Reading an antibody interface on an Apilactobacillus ABM domain

The surface covered by this antibody Fv is a patch of strands and neighbouring loops on an ABM domain-containing protein from Apilactobacillus. All structures and binding effects described here are computed, not measured.

Target sequence: MENQISMTFGSNQILNKIRKQHPDVKLSLFKNGDDQYQIVDFSGNHNIFKNPITFNVLKNHNFTEKFEFVNYSYFNLSEDDQKIFDASIEKMDNDAELDNMISFVILKETVNRKRTVLMTTWHDYFDFNNWKKRNDFLNLAEMSLNYKRA

Starting design: VH: QVQLQQSGPRLVRPSQTLSLTCAISGDSITTSDKQWSWIRQSPSRGLEWLGRTNLQSDQGDDYAVSVKSRITVNPDTSRNQFTLQLNSVTPEDTALYYCARLRLIGEFFGGYFDYWGQGTLVTVSS VL: QSALTQPASVSGSPGQSITISCTGTSSDVEGLEGVSWYQQHPDKAPKVLLYEVSKRPSGVSSRFSGSKSGNTASLTISGLQAEDQADYHCSSRYYPPIWVFGGGTKLTVL

Computed backbone of the complex, before any changes:
Amino acid sequence: MENQISMTFGSNQILNKIRKQHPDVKLSLFKNGDDQYQIVDFSGNHNIFKNPITFNVLKNHNFTEKFEFVNYSYFNLSEDDQKIFDASIEKMDNDAELDNMISFVILKETVNRKRTVLMTTWHDYFDFNNWKKRNDFLNLAEMSLNYKRA
Amino acid sequence: QVQLQQSGPRLVRPSQTLSLTCAISGDSITTSDKQWSWIRQSPSRGLEWLGRTNLQSDQGDDYAVSVKSRITVNPDTSRNQFTLQLNSVTPEDTALYYCARLRLIGEFFGGYFDYWGQGTLVTVSS
Amino acid sequence: QSALTQPASVSGSPGQSITISCTGTSSDVEGLEGVSWYQQHPDKAPKVLLYEVSKRPSGVSSRFSGSKSGNTASLTISGLQAEDQADYHCSSRYYPPIWVFGGGTKLTVL
């Protein structure tokens, strides 16, 4: 995983057109339950997207593209809540099992609100949901987005 | 020809649930290049996007932060319609409510709201 | 409060050109790449004029044009006509796909 990742959103038709136009770049397609699509370049920022979101990678814990489900939890934390977040991430970094989590990555938005994002990857929604229920710090997120590989 | 027809009460008491329905004709709620939303308008806040349909049960992420703890937008594919439910209303929820279709044309949900319902003026008062 | 700031009102005479600004007031709307503009006549739903800064949907007059510079987008109406008297709203989005609207601008044709 490079120092940045980039992504954009759209309909299935629009995003598959982008993927076909760039066969030399590995672009991963995801969807949520409302047929809303996300396309991601996990290998960096190849300047492919006209309207990207770009993130700086702050921390990479065993990232692999071999997953079927991903959650993005967005945080804009007070100083006190940041301490809770940091302690939780340290515990995850030292946990050998991570409750069936495949990997996690800490991202920083490069523009807009410049939020901190916890990206977690899983085999399915149920593994994520079970972990979420046991991890109260996730309630500090201002939003949480779920995607499945399309 | 696409039409969005709204229905629901015009008066709701504080602490109750506001419930509105948007019936779609000339298109299907399951159309993949469209999204279906509720937008309200008040003199003090202007136009305010509230949220969009969510076909999955745990998607609180499809709503505006200001209302996300109180709002649900539910599709009804069998009747080709979608509903807004806003719990625990206060007088600050008094507004003209619109349903609208977002046409997706570009990246990052590039597009515009191309069809709007007729609007429902909802008053929240004792 | 809106993350997009518009002037409360503008005015112009028939045949003139006028410009309505839309400025991001927070980091939420930096860039304004997804800016759209809507016209709203009294007692009517908004109607789209422009999307993605400057693109016009089919059926929208070429008198309506758009641009941006830095954190400010602009709608320009050339050849001002009486029927242009309306409210004008800018809108933007960012990830996740949350839509925000400006406070609106009342255009008076003198």

Binder residues carry H: or L: for the heavy or light chain, and target residues have no prefix. Numbering is sequential along each chain. Each variant is compared with its parent, the best design so far.

What follows from histidine in place of H:Glu107? This CDR-H3 glutamate lies against Thr8, Ile18, Phe49 and Lys50 and hydrogen-bonds to the backbone of Lys50 and Asn51.

Result: The variant underperforms in silico, so glutamate stays. No reliable pose emerges, but histidine probably cannot reproduce the carboxylate's bonds to the backbone.

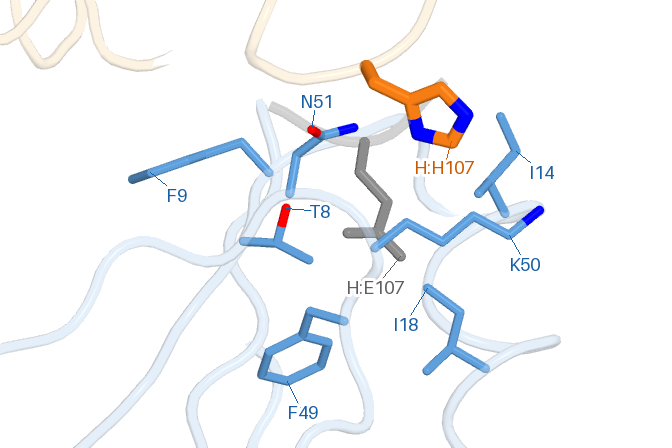
Histidine (orange) in place of H:Glu107 (gray), with target residues in blue, including Thr8, Lys50 and Asn51. Dashes in these pictures mark polar contacts in a single prediction; only those that persist from model to model count as bonds in the text.

How does asparagine fare in place of H:Phe109, which rests on Phe9 and Gln36?

Result: Predicted binding is about the same, and the parent stands. Asparagine still touches Phe9 and hydrogen-bonds to the backbone of Phe9 and Gly10, while H:Leu104 picks up Gln36. These contacts may offset the lost ring.

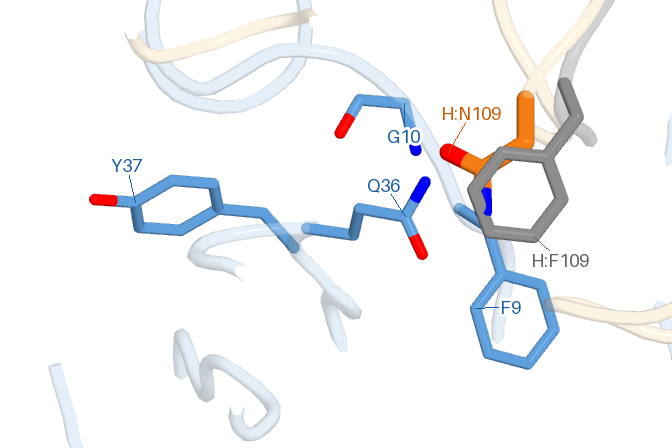
Asparagine in place of H:Phe109, near Phe9, Gly10 and Gln36.

What about tryptophan in place of H:Asp58, a CDR-H2 residue that only grazes Tyr125?

Result: The mutation is predicted to stabilize the complex and is carried forward. Tryptophan contacts Asn32, Gly33, Phe69, Tyr125, Asn146, Tyr147 and Lys148, and its backbone bonds to Asn146. Nearby, H:Arg52 gains a salt bridge to Asp34. The broad indole likely covers a surface that the short aspartate could not reach.

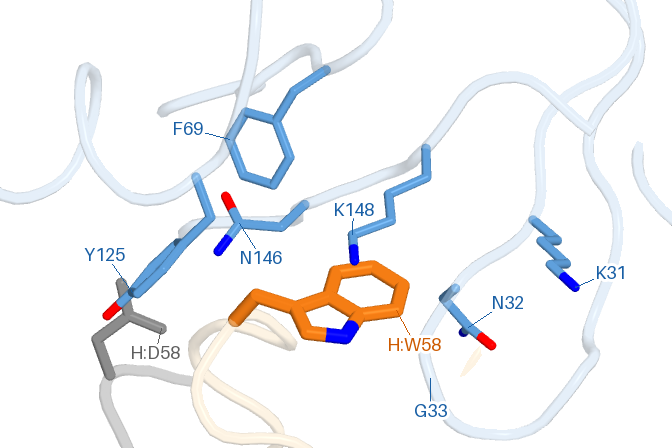
Tryptophan in place of H:Asp58, with Phe69, Tyr125 and Asn146.

H:Gly106 in CDR-H3 brushes Gly10, Ser11 and Ile14. What does serine do in its place?

Result: Serine underperforms in silico and is dropped. Its pose is uncertain, but the site may lack room for a side chain or need glycine's backbone freedom.

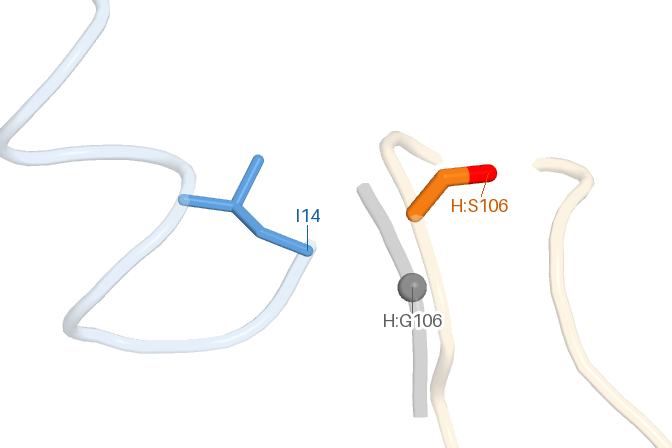
Serine in place of H:Gly106, beside Ile14.

What happens with phenylalanine in place of L:Tyr95, which meets Phe9, Ile53 and Tyr74 from CDR-L3?

Result: The variant roughly matches the parent in silico, and tyrosine remains. The new ring contacts Met143 instead, suggesting that the hydroxyl is dispensable.

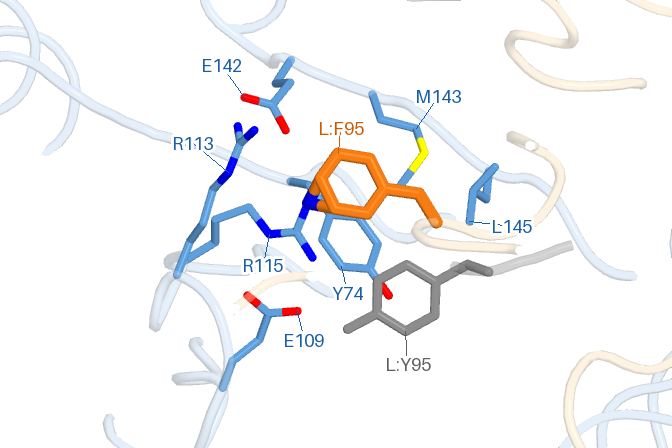
Phenylalanine in place of L:Tyr95, with Tyr74, Met143 and Leu145.

How does lysine fare in place of H:Gly106, with its faint contacts to Gly10, Ser11 and Ile14?

Result: Lysine is predicted to destabilize the complex, so glycine stays. No dependable structure is available, though crowding or backbone strain would explain both this result and serine's.

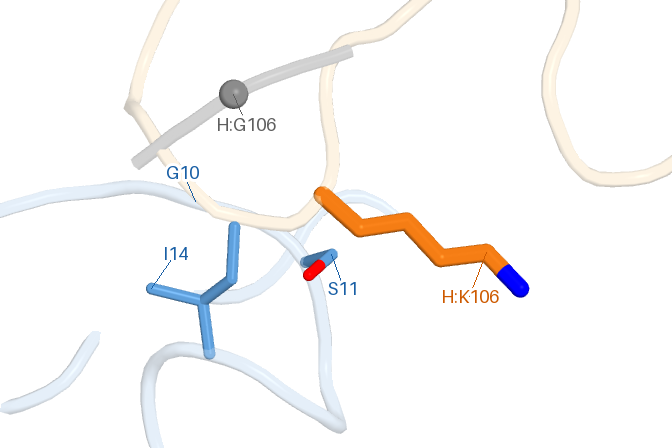
Lysine in place of H:Gly106, near Gly10, Ser11 and Ile14.

What comes of methionine in place of the same H:Gly106, together with serine in place of L:Glu33, a CDR-L1 residue touching Asn51?

Result: The pair underperforms in silico, yields no trustworthy pose and is set aside. Losing glycine is a plausible cause, but the light-chain mutation may contribute.

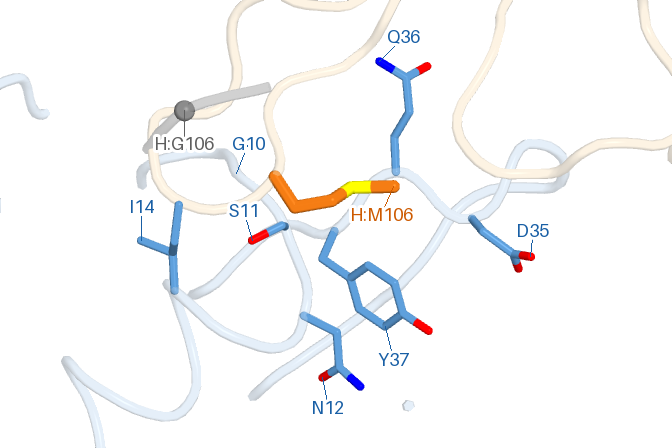
Methionine in place of H:Gly106, with Gly10, Ile14 and Tyr37.

What about tyrosine in place of H:Gln35 and glutamine in place of L:Ser27? The former residue, in CDR-H1, touches Asp34 and hydrogen-bonds to Gln36. The latter, in CDR-L1, touches Asn112 and pairs backbones with Arg113.

Result: Together they are predicted to destabilize the complex, and neither is kept. The pose is unresolved, and either larger side chain might disturb a close polar contact.

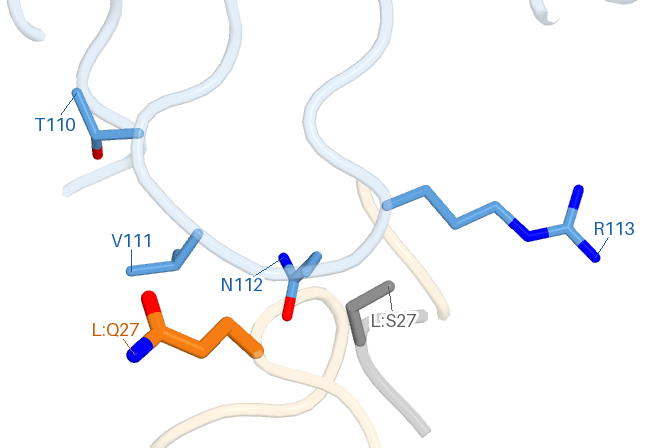
Glutamine in place of L:Ser27, beside Asn112 and Arg113.

What follows from aspartate in place of H:Leu55, glycine in place of L:Tyr94 and leucine in place of L:Pro97? H:Leu55 skims Asp34, L:Tyr94 skims Arg113 and Arg115, and L:Pro97 rests on Leu145.

Result: This variant underperforms by a wide margin in silico and is discarded. Without a reliable pose, repulsion from Asp34 and a loosened CDR-L3 are only possibilities, and no single mutation can be blamed.

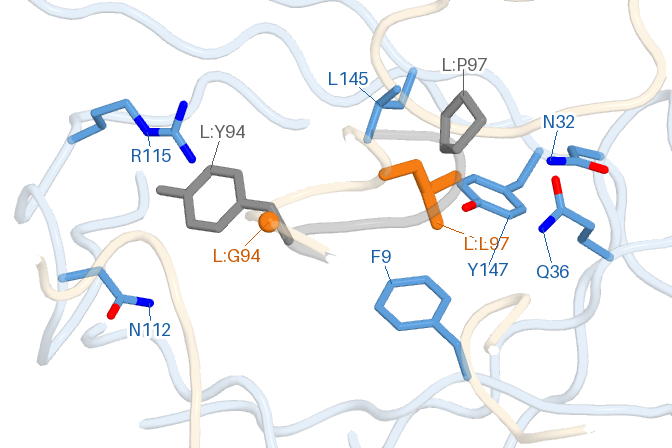
Glycine in place of L:Tyr94 and leucine in place of L:Pro97, with Phe9, Arg115 and Leu145.

How does leucine do in place of L:Tyr95, whose ring meets Phe9, Ile53 and Tyr74?

Result: Computed binding hardly moves, and the parent is retained. Leucine contacts Phe9, Tyr74, Met143 and Leu145, so this position appears to accept several large hydrophobic side chains.

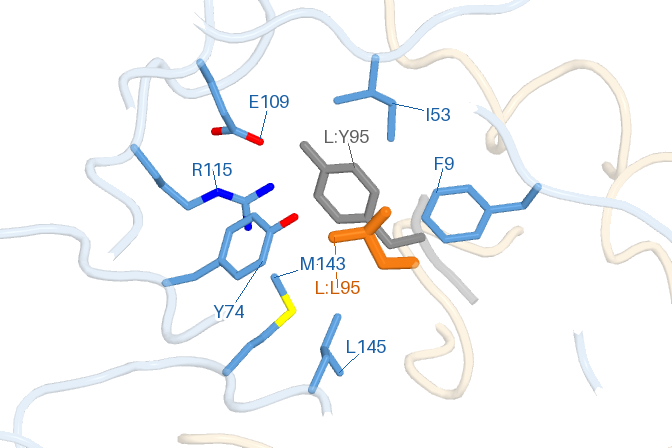
Leucine in place of L:Tyr95, among Phe9, Tyr74, Met143 and Leu145.

L:Pro97 in CDR-L3 leans on Leu145. What does phenylalanine do in its place?

Result: The variant far outperforms the parent in silico and succeeds it. The ring settles against Phe9, which H:Phe109 releases, and H:Glu107 gains a hydrogen bond to Thr8. Aromatic packing may be responsible, as may a loop freed from proline's constraint.

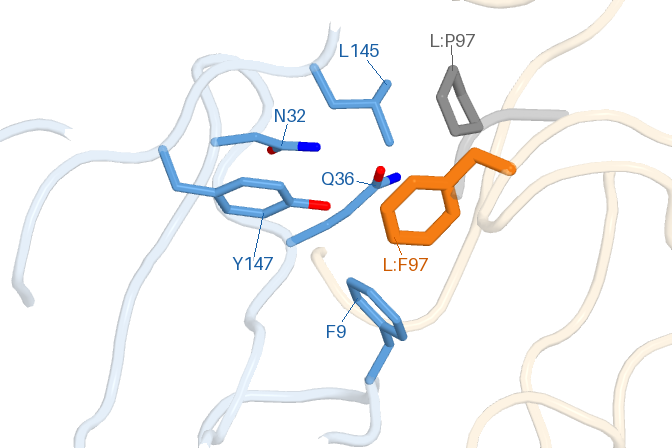
Phenylalanine in place of L:Pro97, near Phe9, Leu145 and Tyr147.

What happens with arginine in place of H:Phe109, now against Asn51, and isoleucine in place of L:Phe97, against Phe9?

Result: The combination is predicted to destabilize the complex, so both phenylalanines stay. Arginine still meets Asn51, isoleucine shifts to Met143 and Leu145, and H:Glu107 loses its bond to Thr8. Since H:Phe109 tolerated asparagine earlier, the light-chain ring may be the greater loss, though this variant cannot separate them.

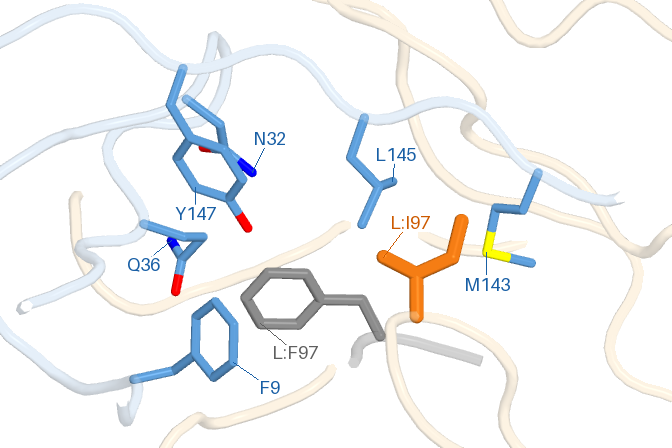
Isoleucine in place of L:Phe97, with Phe9, Met143 and Leu145.

What about lysine in place of H:Asn54 and leucine in place of L:Tyr95? The CDR-H2 asparagine grazes Asp34, while the tyrosine now contacts Tyr74, Arg115 and Met143 and hydrogen-bonds to Glu142.

Result: The pair is predicted to stabilize the complex greatly, and both mutations are kept. Leucine touches the same four residues, lysine only grazes Asp34, and H:Ser32 gains a backbone bond to Gln36, although L:Phe97 leaves Phe9. These contacts do not readily explain so large a gain. Lysine may attract Asp34, or leucine, neutral in an earlier parent, may fit better now.

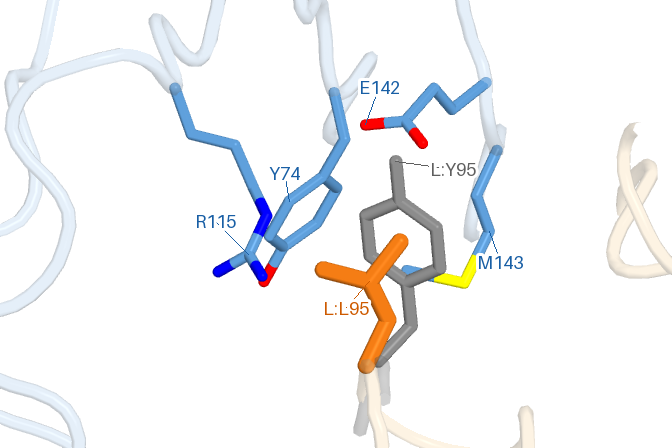
Leucine in place of L:Tyr95, with Tyr74, Arg115, Glu142 and Met143.

What comes of asparagine in place of both H:Ser32 and H:Phe108, with phenylalanine in place of H:Gly110? The CDR-H1 serine meets Asp35 and Gln36. In CDR-H3, H:Phe108 pairs backbones with Phe9 and touches Asn51, Pro52 and Ile53, while the glycine has no lasting contact.

Result: The variant outperforms in silico and becomes the parent. H:Asn32 adds a hydrogen bond to the Asp35 backbone, H:Asn108 keeps the Phe9 pairing and adds a backbone bond to Thr8, and H:Phe110 covers Asn51. Elsewhere, L:Asp28 gains a salt bridge to Lys114. The added polar bonds and packing may both help, but the credit cannot be divided.

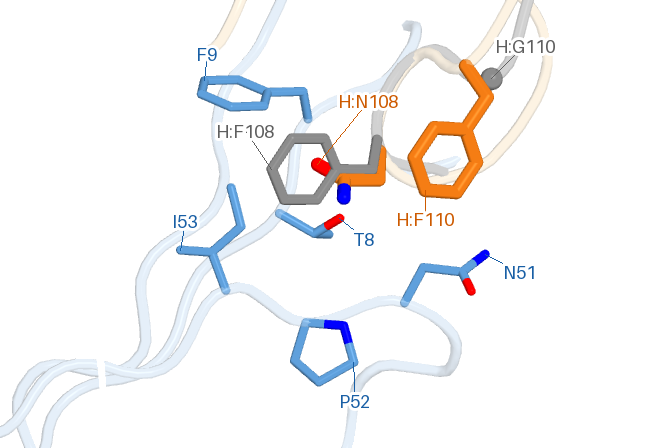
Asparagine in place of H:Phe108 and phenylalanine in place of H:Gly110, near Thr8, Phe9 and Asn51.

How does alanine fare in place of L:Ser26, a CDR-L1 residue with no consistent target contact?

Result: Predicted stability is essentially unchanged, and serine stays. Alanine just brushes Val111 and Asn112, probably too lightly to matter.

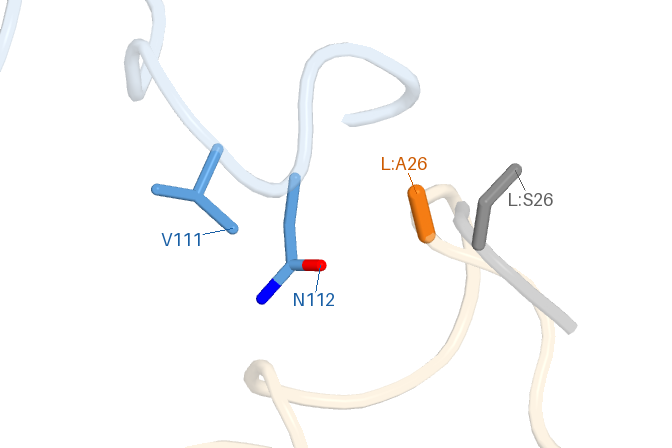
Alanine in place of L:Ser26, beside Val111 and Asn112.

What follows from tyrosine in place of H:Gln56, which rests on Gly33 from CDR-H2, and glycine in place of H:Leu102, a CDR-H3 residue without a regular target partner?

Result: The variant is about level with the parent in silico and is not adopted. Tyrosine still lies on Gly33 and glycine finds no partner, which may be why little changes despite a few new contacts elsewhere.

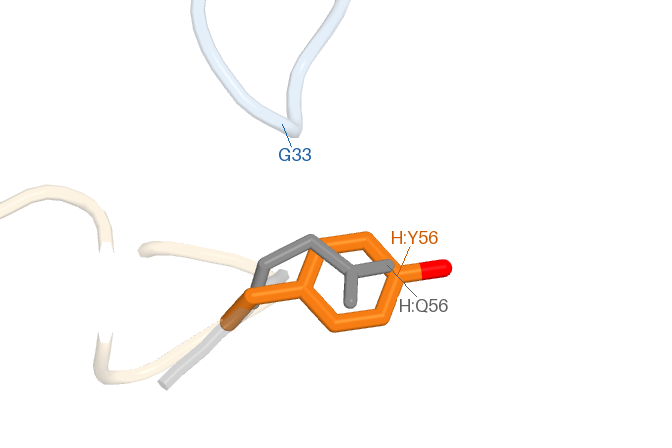
Tyrosine in place of H:Gln56, next to Gly33.

The best design overall far outperforms the start in silico and has a confidently modelled interface. It carries H:Asn32, H:Lys54, H:Trp58, H:Asn108, H:Phe110, L:Leu95 and L:Phe97.

Final design: VH: QVQLQQSGPRLVRPSQTLSLTCAISGDSITTNDKQWSWIRQSPSRGLEWLGRTKLQSWQGDDYAVSVKSRITVNPDTSRNQFTLQLNSVTPEDTALYYCARLRLIGENFFGYFDYWGQGTLVTVSS VL: QSALTQPASVSGSPGQSITISCTGTSSDVEGLEGVSWYQQHPDKAPKVLLYEVSKRPSGVSSRFSGSKSGNTASLTISGLQAEDQADYHCSSRYLPFIWVFGGGTKLTVL

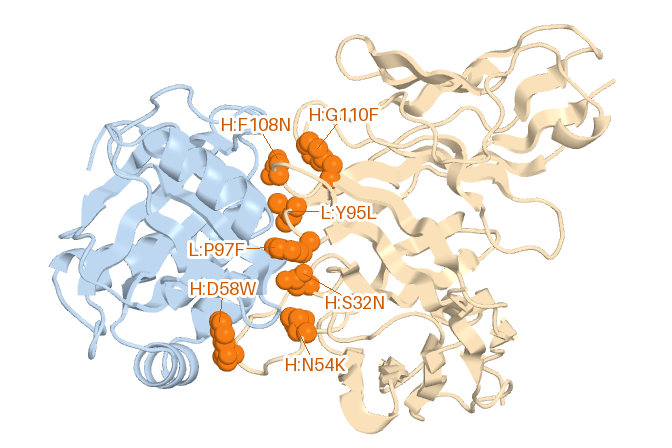
The final complex, with the target pale blue, the binder pale orange and side chains that differ from the start as orange spheres.

Against this target, the predictions favor a large aromatic at H:58, spanning Phe69, Tyr125 and Asn146 to Lys148, with positive CDR-H2 residues near Asp34. In CDR-H3 they favor glycine at H:106, glutamate at H:107 to hold the backbone of Lys50 and Asn51, and an H:108 backbone paired with Phe9. In CDR-L3 they favor phenylalanine at L:97, near Phe9 and Leu145, and a large hydrophobic side chain at L:95, which need not be aromatic. They argue against any of the tested side chains at H:106 and against histidine at H:107. Less certainly, because these mutations came in combinations, they also discourage an acid at H:55, glycine at L:94, an aliphatic residue at L:97, and added bulk at H:35 or L:27.